Client: My target is the bacterial ribonuclease VapC: MSDSTTVYVLDSYALLAYLGGETGEGRVKEILHETSRGNNRTLMSLINLGEVVYITERERGLAKAQEVLAIIEQLPIEILSVDRQVVLGAAHVKANYPVAYADAFAITAAQANDGVLVTGDPEFKVVKDVVRIEWIG

My starting nanobody, numbered sequentially rather than by an antibody scheme, is: QVQLQESGGGLVQPGGSLRLSCAASGSIPFILRMGWYRQAPGKQRELVAAIFFTGNTNYADSVKGRFTISRDNAKNTVYLQMNSLKPEDTAVYYCTALDARFVEDYWGQGTQVTVSS

Co-folded model of the target and the binder:
């Protein structure tokens, strides 16, 4: 792949900002628009999708969570599966950095795909030397 | 494919109120956000208010406390209640809808709001 094709990895913070119009929504919209045109790739771990779903269900109920999932399925986001190697990679990150386990999957996805992690969650500051981060918050 | 029809514009005195409506028609199962932009003569188009399918709302600072956006989810219709209108609110008001699939905004033809001094 050429160096002109950027791979972005969204964590749950970034996707929730886009869906809900929070700070950083405009930047996530730009990334997704360019993905829909084929100018970059946008990825998300299945684990972080699960976070978006449970946060939405907890805050807004099951019906809204089902709507959110249907919308996400239409977005130009490649949802990454979770196999043994992904779990072991995320476990390694969790063992070495004070991040939540689900955040370790976002970090692992970015590392594995030479991607830029898109987030506004300050917890990720501790991994700035092992993953490229684009801050939206 | 998506058509937006604005209504409710008109002429009003300063301090008055107007209620704008915008109905979306066509096959639009995936509208992420609806909202309003405005453009005064000689100025760039600016965001006025937006409402996301989550219920979250965003407002321009210049209209906070005076304008309220709301949505009828069943009808894919958005409303803008404009109170305490000022001459600087005079503009063409455009309805917008963001299609989640294409990450593209659809635009209405606009409705004129004139606040006479």
């Amino acid at each position: 792949m050429s160096d002109s094709t950027t791979v972005y990895v969204l964590d749950s913070y970034a996707l929730l900002a886009y869906l809900g119009g929070e700070t950083g929504e405009g930047r996530v919209k730009e990334i997704l628009h360019e993905t829909s045109r084929g100018n970059n790739r946008t990825l998300m771990s299945l684990i972080n999708l699960g976070e978006v779903v449970y946060i939405t269900e907890r805050e807004r109920g099951l019906a809204k969570a089902q709507e959110v999932l249907a919308i996400i399925e239409q977005l130009p986001i490649e949802i990454l599966s979770v196999d043994r190697q992904v779990v072991l990679g995320a476990a390694h990150v969790k063992a070495n950095y004070p991040v939540a386990y689900a955040d370790a999957f976002a970090i692992t996805a970015a590392q594995a795909n030479d991607g830029v992690l898109v987030t506004g969650d300050p917890e990720f500051k501790v991994v700035k030397d092992v993953v490229r981060i684009e801050w939206i918050g | 494919q998506v058509q937006l029809q604005e209504s409710g514009g008109g002429l009003v005195q300063p301090g008055g109120s107007l209620r704008l409506s915008c109905a979306a028609s066509g096959s639009i199962p995936f509208i992420l956000r609806m909202g309003w932009y405005r453009q005064a003569p000689g100025k760039q188009r600016e965001l006025v208010a937006a409402i996301f399918f989550t219920g979250n709302t965003n407002y321009a600072d210049s209209v906070k406390g005076r304008f309220t956006i709301s949505r009828d989810n069943a009808k894919n219709t958005v409303y803008l209640q404009m109170n305490s209108l000022k001459p600087e609110d005079t503009a063409v008001y455009y309805c917008t809808a963001l299609d989640a699939r294409f990450v593209e905004d659809y635009w209405g033809q606009g409705t004129q709001v004139t606040v006479s001094s």

How does it sit?

Consultant: Every structure and outcome here is a computational prediction, not an assay finding. The binder's loops cover a largely helical surface. CDR1 meets target Tyr18, Leu19, Ile71 and Gln74, CDR2 lies along target Gly20 and Gly21, and CDR3 reaches target Lys29, His33 and Pro76. Each step is compared with the reference, the best design so far.

Client: In CDR3, Asp105 forms a salt bridge with target Lys29. Would ordering p.Asp105Tyr give me a better binder?

Consultant: No, a far worse one is predicted. No reliable pose emerges, plausibly because tyrosine cannot supply the negative charge.

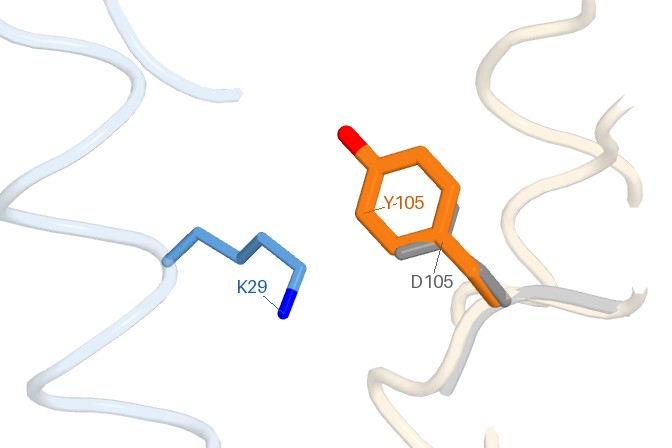
The swap p.Asp105Tyr beside target Lys29, with the old side chain gray, the new orange and target residues blue. Only one of the repeated predictions is pictured each time, with dashes for its possible hydrogen bonds; the text follows the consensus of the predictions, so the two can differ.

Client: CDR2's Phe52 rests on target Gly20, Gly21 and Glu25. Does binding survive p.Phe52Lys intact?

Consultant: No, predicted binding weakens sharply, and placement becomes uncertain. Glycines expose backbone that a flat ring probably covers better than a flexible, charged chain.

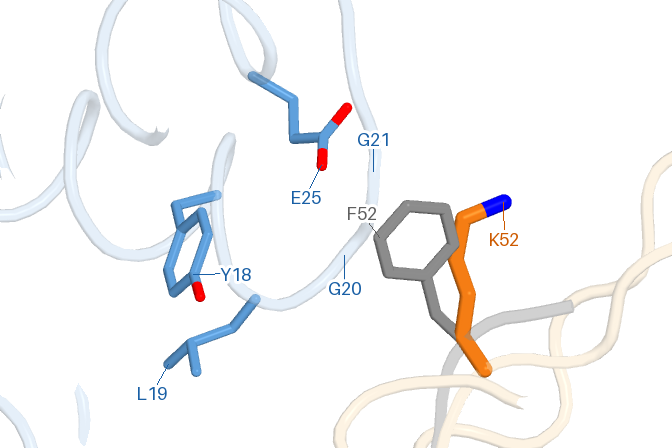
The swap p.Phe52Lys near target Gly20, Gly21 and Glu25.

Client: Back at the bridge to target Lys29, tell me whether p.Asp105Gln affects binding.

Consultant: It seems to: modelled binding falls steeply, with no dependable pose. Both neutral replacements fare badly, suggesting that polarity cannot substitute for charge.

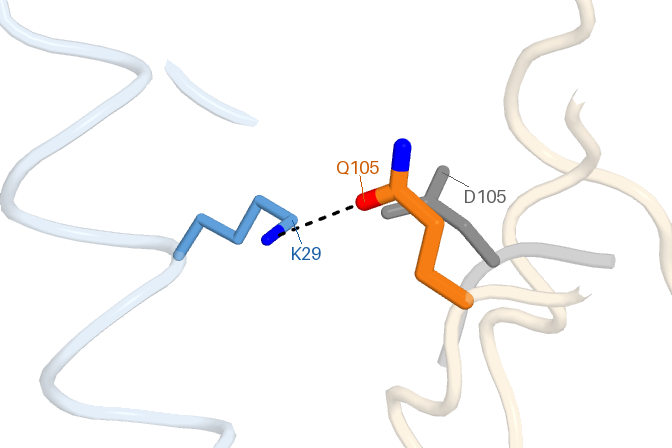
The swap p.Asp105Gln beside target Lys29.

Client: CDR1's Arg33 only grazes target Glu25 and Lys29. Would p.Arg33Pro give me a better binder?

Consultant: No, a much worse one in the prediction, and its position is unresolved. Such light contacts hardly explain that; proline may distort the binder's backbone.

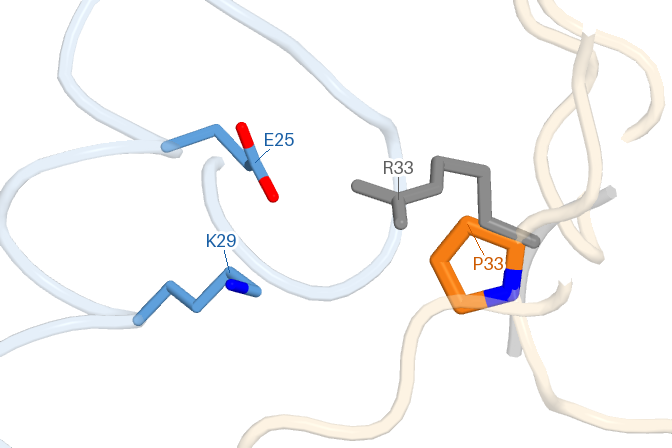
The swap p.Arg33Pro, overlaid on the earlier pose, near target Glu25 and Lys29.

Client: CDR2's Asn58 hydrogen-bonds to the backbone of target Gly21. Does binding survive p.Asn58Ser intact?

Consultant: No, it is predicted to weaken. Serine makes no lasting contact, probably being too short, although binder Phe53 picks up target Glu67.

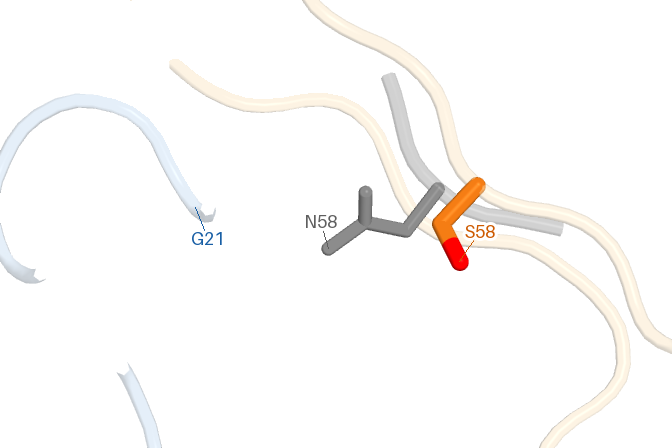
The swap p.Asn58Ser beside target Gly21.

Client: Phe52 covers the target's glycines, and CDR3's Val103 sits against target Lys29, Leu32, His33 and Pro76. Tell me whether p.Phe52Leu with p.Val103Thr affects binding.

Consultant: It seems to: computed binding is far weaker, without a trustworthy pose. Losing the ring or adding polarity at 103 could each be responsible.

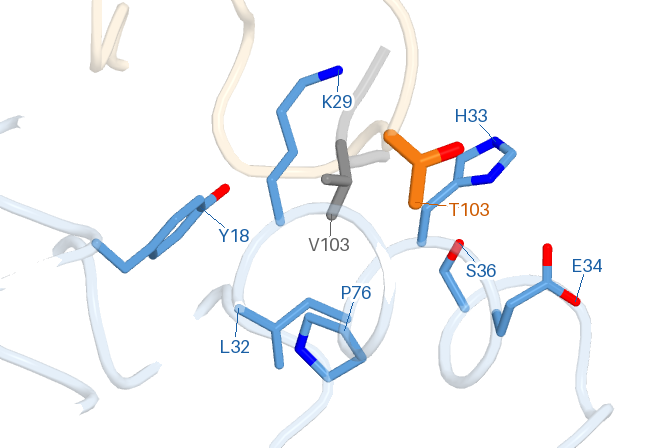
The swap p.Val103Thr, overlaid on the earlier pose, among target Lys29, Leu32, His33 and Pro76.

Client: The binder's own Leu32, in CDR1, packs against target Tyr18 and Leu19, while CDR3's Glu104 brushes target His33. Would ordering p.Leu32Ile with p.Glu104Ile give me a better binder?

Consultant: Yes, a far better one is predicted, and it becomes the reference. Ile32 lightly touches target Tyr18, Leu19, Ile71 and Leu75, and Ile104 still just brushes His33. These contacts don't explain the gain, and neither swap can be credited alone.

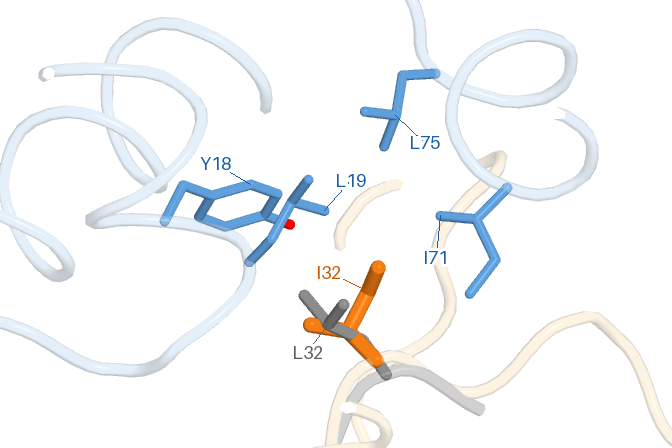
The swap p.Leu32Ile near target Tyr18, Leu19, Ile71 and Leu75.

Client: CDR3's Phe102 hydrogen-bonds through its backbone to target Ser36. Does binding survive p.Phe102Thr intact?

Consultant: Yes, and the prediction improves, so this is carried forward. The backbone bond remains. Perhaps a small polar residue suits a spot where the ring had little to pack against.

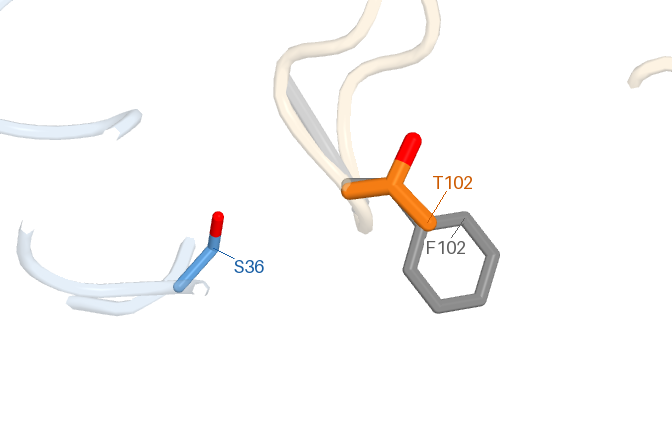
The swap p.Phe102Thr beside target Ser36.

Client: Val103 now nestles against target Leu32, His33 and Pro76, its backbone bonded to His33. Tell me whether p.Val103His affects binding.

Consultant: It seems to: predicted binding drops heavily, and no convincing pose remains. This patch may need a compact, nonpolar side chain.

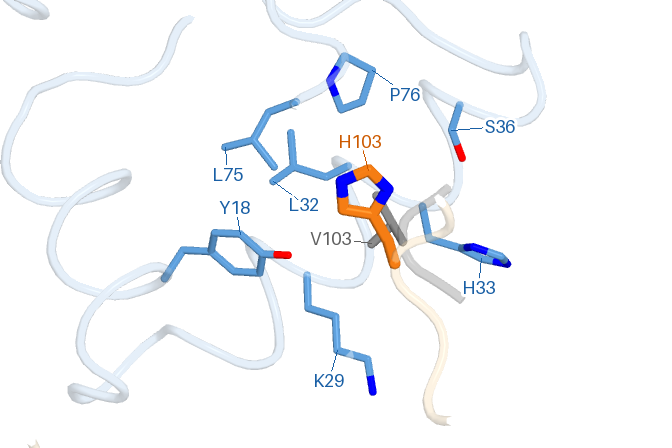
The swap p.Val103His among target Leu32, His33 and Pro76.

Client: In the current reference, Ile32 leans on target Tyr18. Would p.Ile32Trp give me a better binder?

Consultant: No, a far worse one by prediction, with no settled placement. Tryptophan is probably too bulky here.

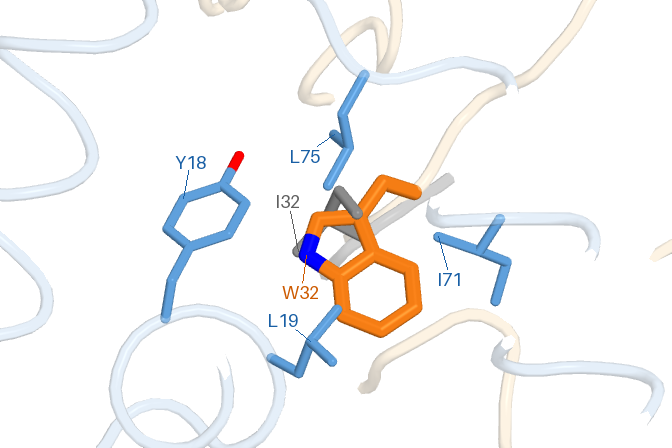
The swap p.Ile32Trp near target Tyr18, Leu19, Ile71 and Leu75.

Client: CDR2's Phe53 contacts target Leu19, Glu67, Val68 and Ile71, with a backbone bond to Lys64. Does binding survive p.Phe53Val intact?

Consultant: Yes, and modelled binding improves, giving a new reference. Valine keeps all but Ile71. Binder Phe52 and Thr54 gain contacts with target Leu19 and Gly20 respectively, and Thr54 bonds to that leucine's backbone, though binder Arg33 loses a salt bridge to target Glu25. The smaller residue may let CDR2 settle closer.

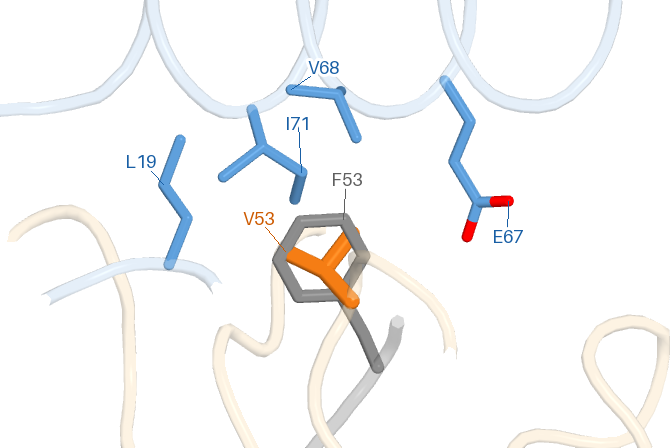
The swap p.Phe53Val among target Leu19, Glu67, Val68 and Ile71.

Client: CDR3's Leu98 lies against target Tyr18 and Lys29. Tell me whether p.Leu98Ile affects binding.

Consultant: It seems to: expected binding weakens. Isoleucine keeps Lys29 but loses Tyr18, perhaps because it branches nearer the backbone. Binder Ile32 gains target Ile71, and binder Arg33 escapes the like charge of target Lys29, apparently without compensating.

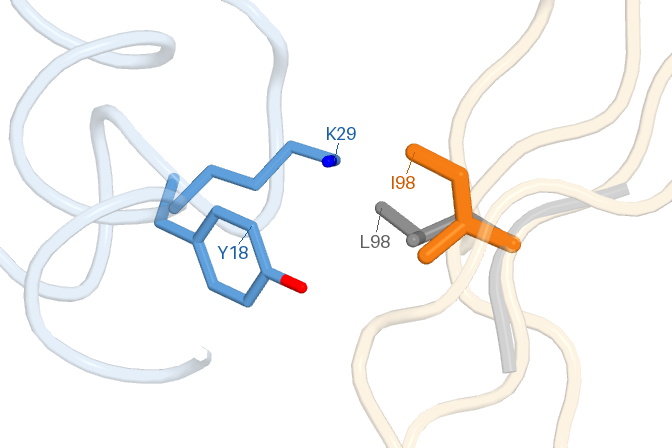
The swap p.Leu98Ile beside target Tyr18 and Lys29.

Client: CDR3's Arg101 packs against target Gln74 and hydrogen-bonds to it. Would ordering p.Arg101Thr give me a better binder?

Consultant: No, a roughly equivalent one is predicted, so the reference stays. Threonine merely skims target Ser36, Gln74 and Pro76, suggesting arginine's bond adds little.

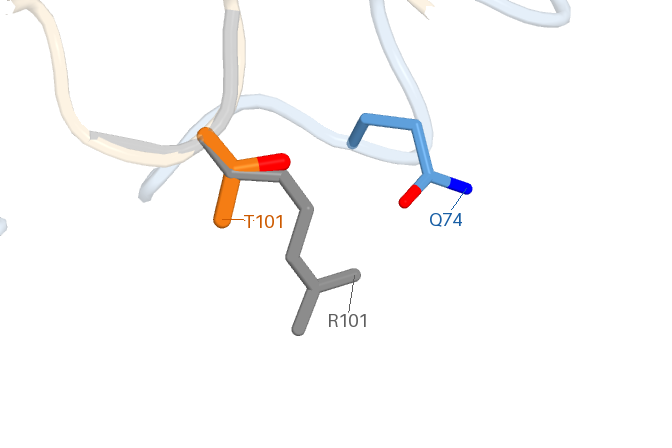
The swap p.Arg101Thr beside target Gln74.

Client: CDR1's Phe30 covers target Ile71 and Gln74. Does binding survive p.Phe30Thr intact?

Consultant: Yes, about intact in the model, though the swap isn't kept. Threonine retains Gln74, while binder Ile32 trades target Tyr18 for Ile71, possibly filling in for the ring.

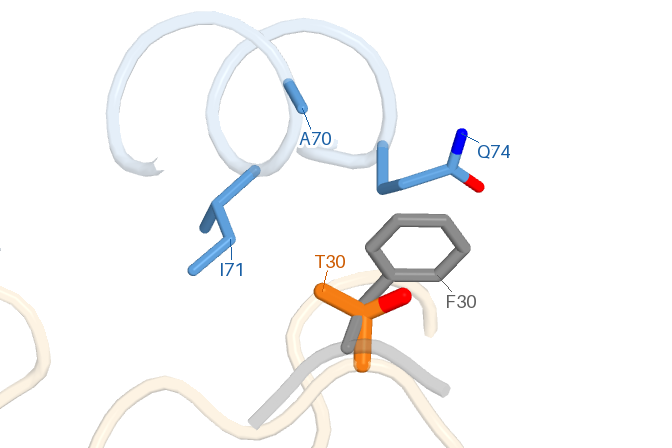
The swap p.Phe30Thr near target Ala70, Ile71 and Gln74.

Client: Val53 sits on target Leu19, Glu67 and Val68, and CDR3's Ala100 grazes target Ile71, Gln74, Leu75 and Pro76. Tell me whether p.Val53Gln with p.Ala100Lys affects binding.

Consultant: It seems to: predicted binding is much weaker, and the pose is in doubt. Both put longer, polar chains near hydrophobic surface, so either could be the cause.

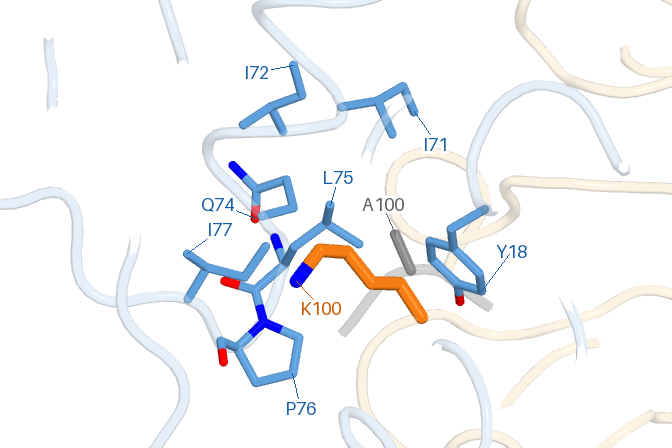
The swap p.Ala100Lys, overlaid on the earlier pose, near target Ile71, Gln74, Leu75 and Pro76.

Client: Ile32 now contacts target Tyr18 and Leu75. CDR2's Thr54 touches target Leu19 and Gly20, hydrogen-bonding with Leu19 and Arg60. Would p.Ile32Thr with p.Thr54Met give me a better binder?

Consultant: No, a comparable one is predicted, leaving the reference unchanged. Binder Thr32 makes only faint contact, while Met54 bonds through its backbone to both partners and reaches target Thr56 and Val68. The binder's Arg33 regains its bridge, and its Thr102 and Ile104 engage target His33. Gains and losses may cancel.

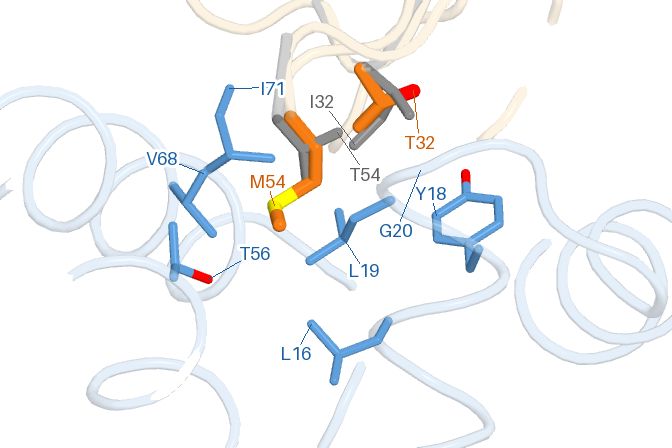
The swaps p.Thr54Met and p.Ile32Thr near target Tyr18, Leu19, Gly20, Thr56, Val68 and Ile71.

Client: With Ile32 again against target Tyr18 and Leu75, does binding survive p.Ile32Phe intact?

Consultant: No, computed binding weakens. The ring meets target Tyr18, Leu19 and Ile71, but binder Val53 loses Leu19 and binder Leu98 loses Tyr18. As with tryptophan, bulk probably crowds the site.

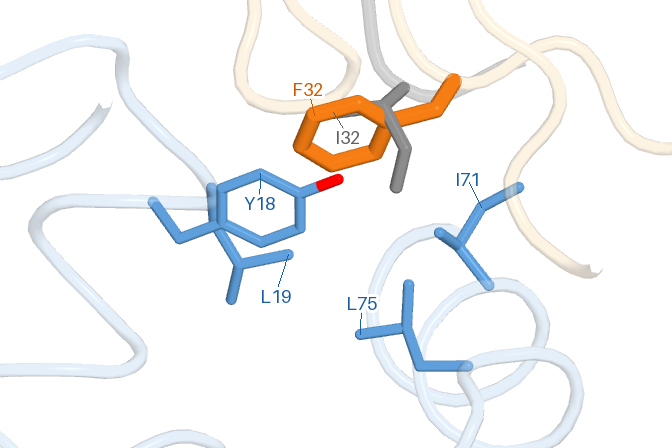
The swap p.Ile32Phe among target Tyr18, Leu19, Ile71 and Leu75.

Client: CDR2's Asn56 rests on target Gly20, hydrogen-bonding to its backbone and to target Arg60. Tell me whether p.Asn56Gln affects binding.

Consultant: It doesn't appear to in the prediction, and the reference stands. Glutamine packs against target Gly20 and Arg60 and bonds to Glu22 instead, while binder Thr54 loses its bond to target Leu19. The new contacts may offset the old.

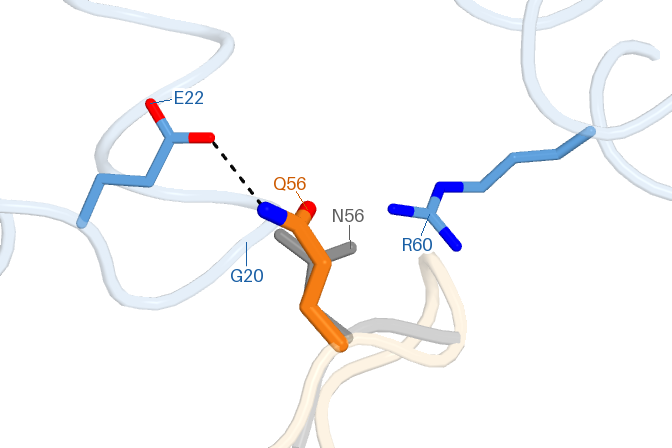
The swap p.Asn56Gln near target Gly20, Glu22 and Arg60.

Client: Which design comes out best?

Consultant: The one carrying p.Leu32Ile, p.Phe53Val, p.Phe102Thr and p.Glu104Ile, predicted to bind far better than the start, with a confidently modelled interface: QVQLQESGGGLVQPGGSLRLSCAASGSIPFIIRMGWYRQAPGKQRELVAAIFVTGNTNYADSVKGRFTISRDNAKNTVYLQMNSLKPEDTAVYYCTALDARTVIDYWGQGTQVTVSS

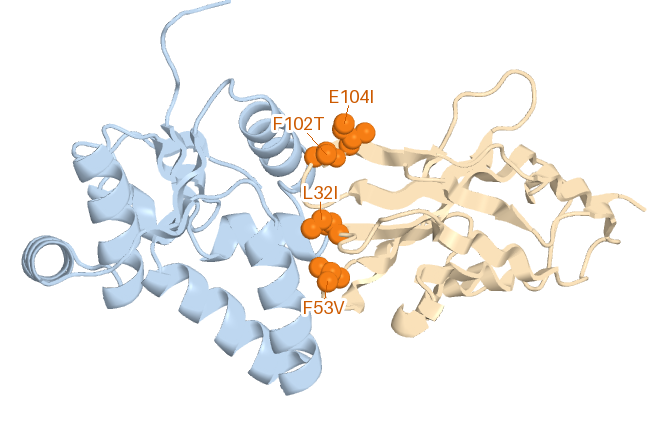
The final complex, with the target pale blue, the binder pale orange and side chains differing from the start as orange spheres.

Client: What does this target want from a binder?

Consultant: The predictions favor a negative charge at binder position 105 facing target Lys29, a flat ring at 52 over the target's glycines, and asparagine at 58 reaching their backbone. They favor modestly sized hydrophobic residues against the target's helices: isoleucine at 32, valine at 53 and 103, and leucine at 98. Threonine suits 102, while isoleucine at 104 has support only alongside Ile32. Binder positions 30, 56 and 101 look more tolerant. They disfavor aromatics at 32, proline at 33, lysine at 52, histidine at 103, and neutralizing 105.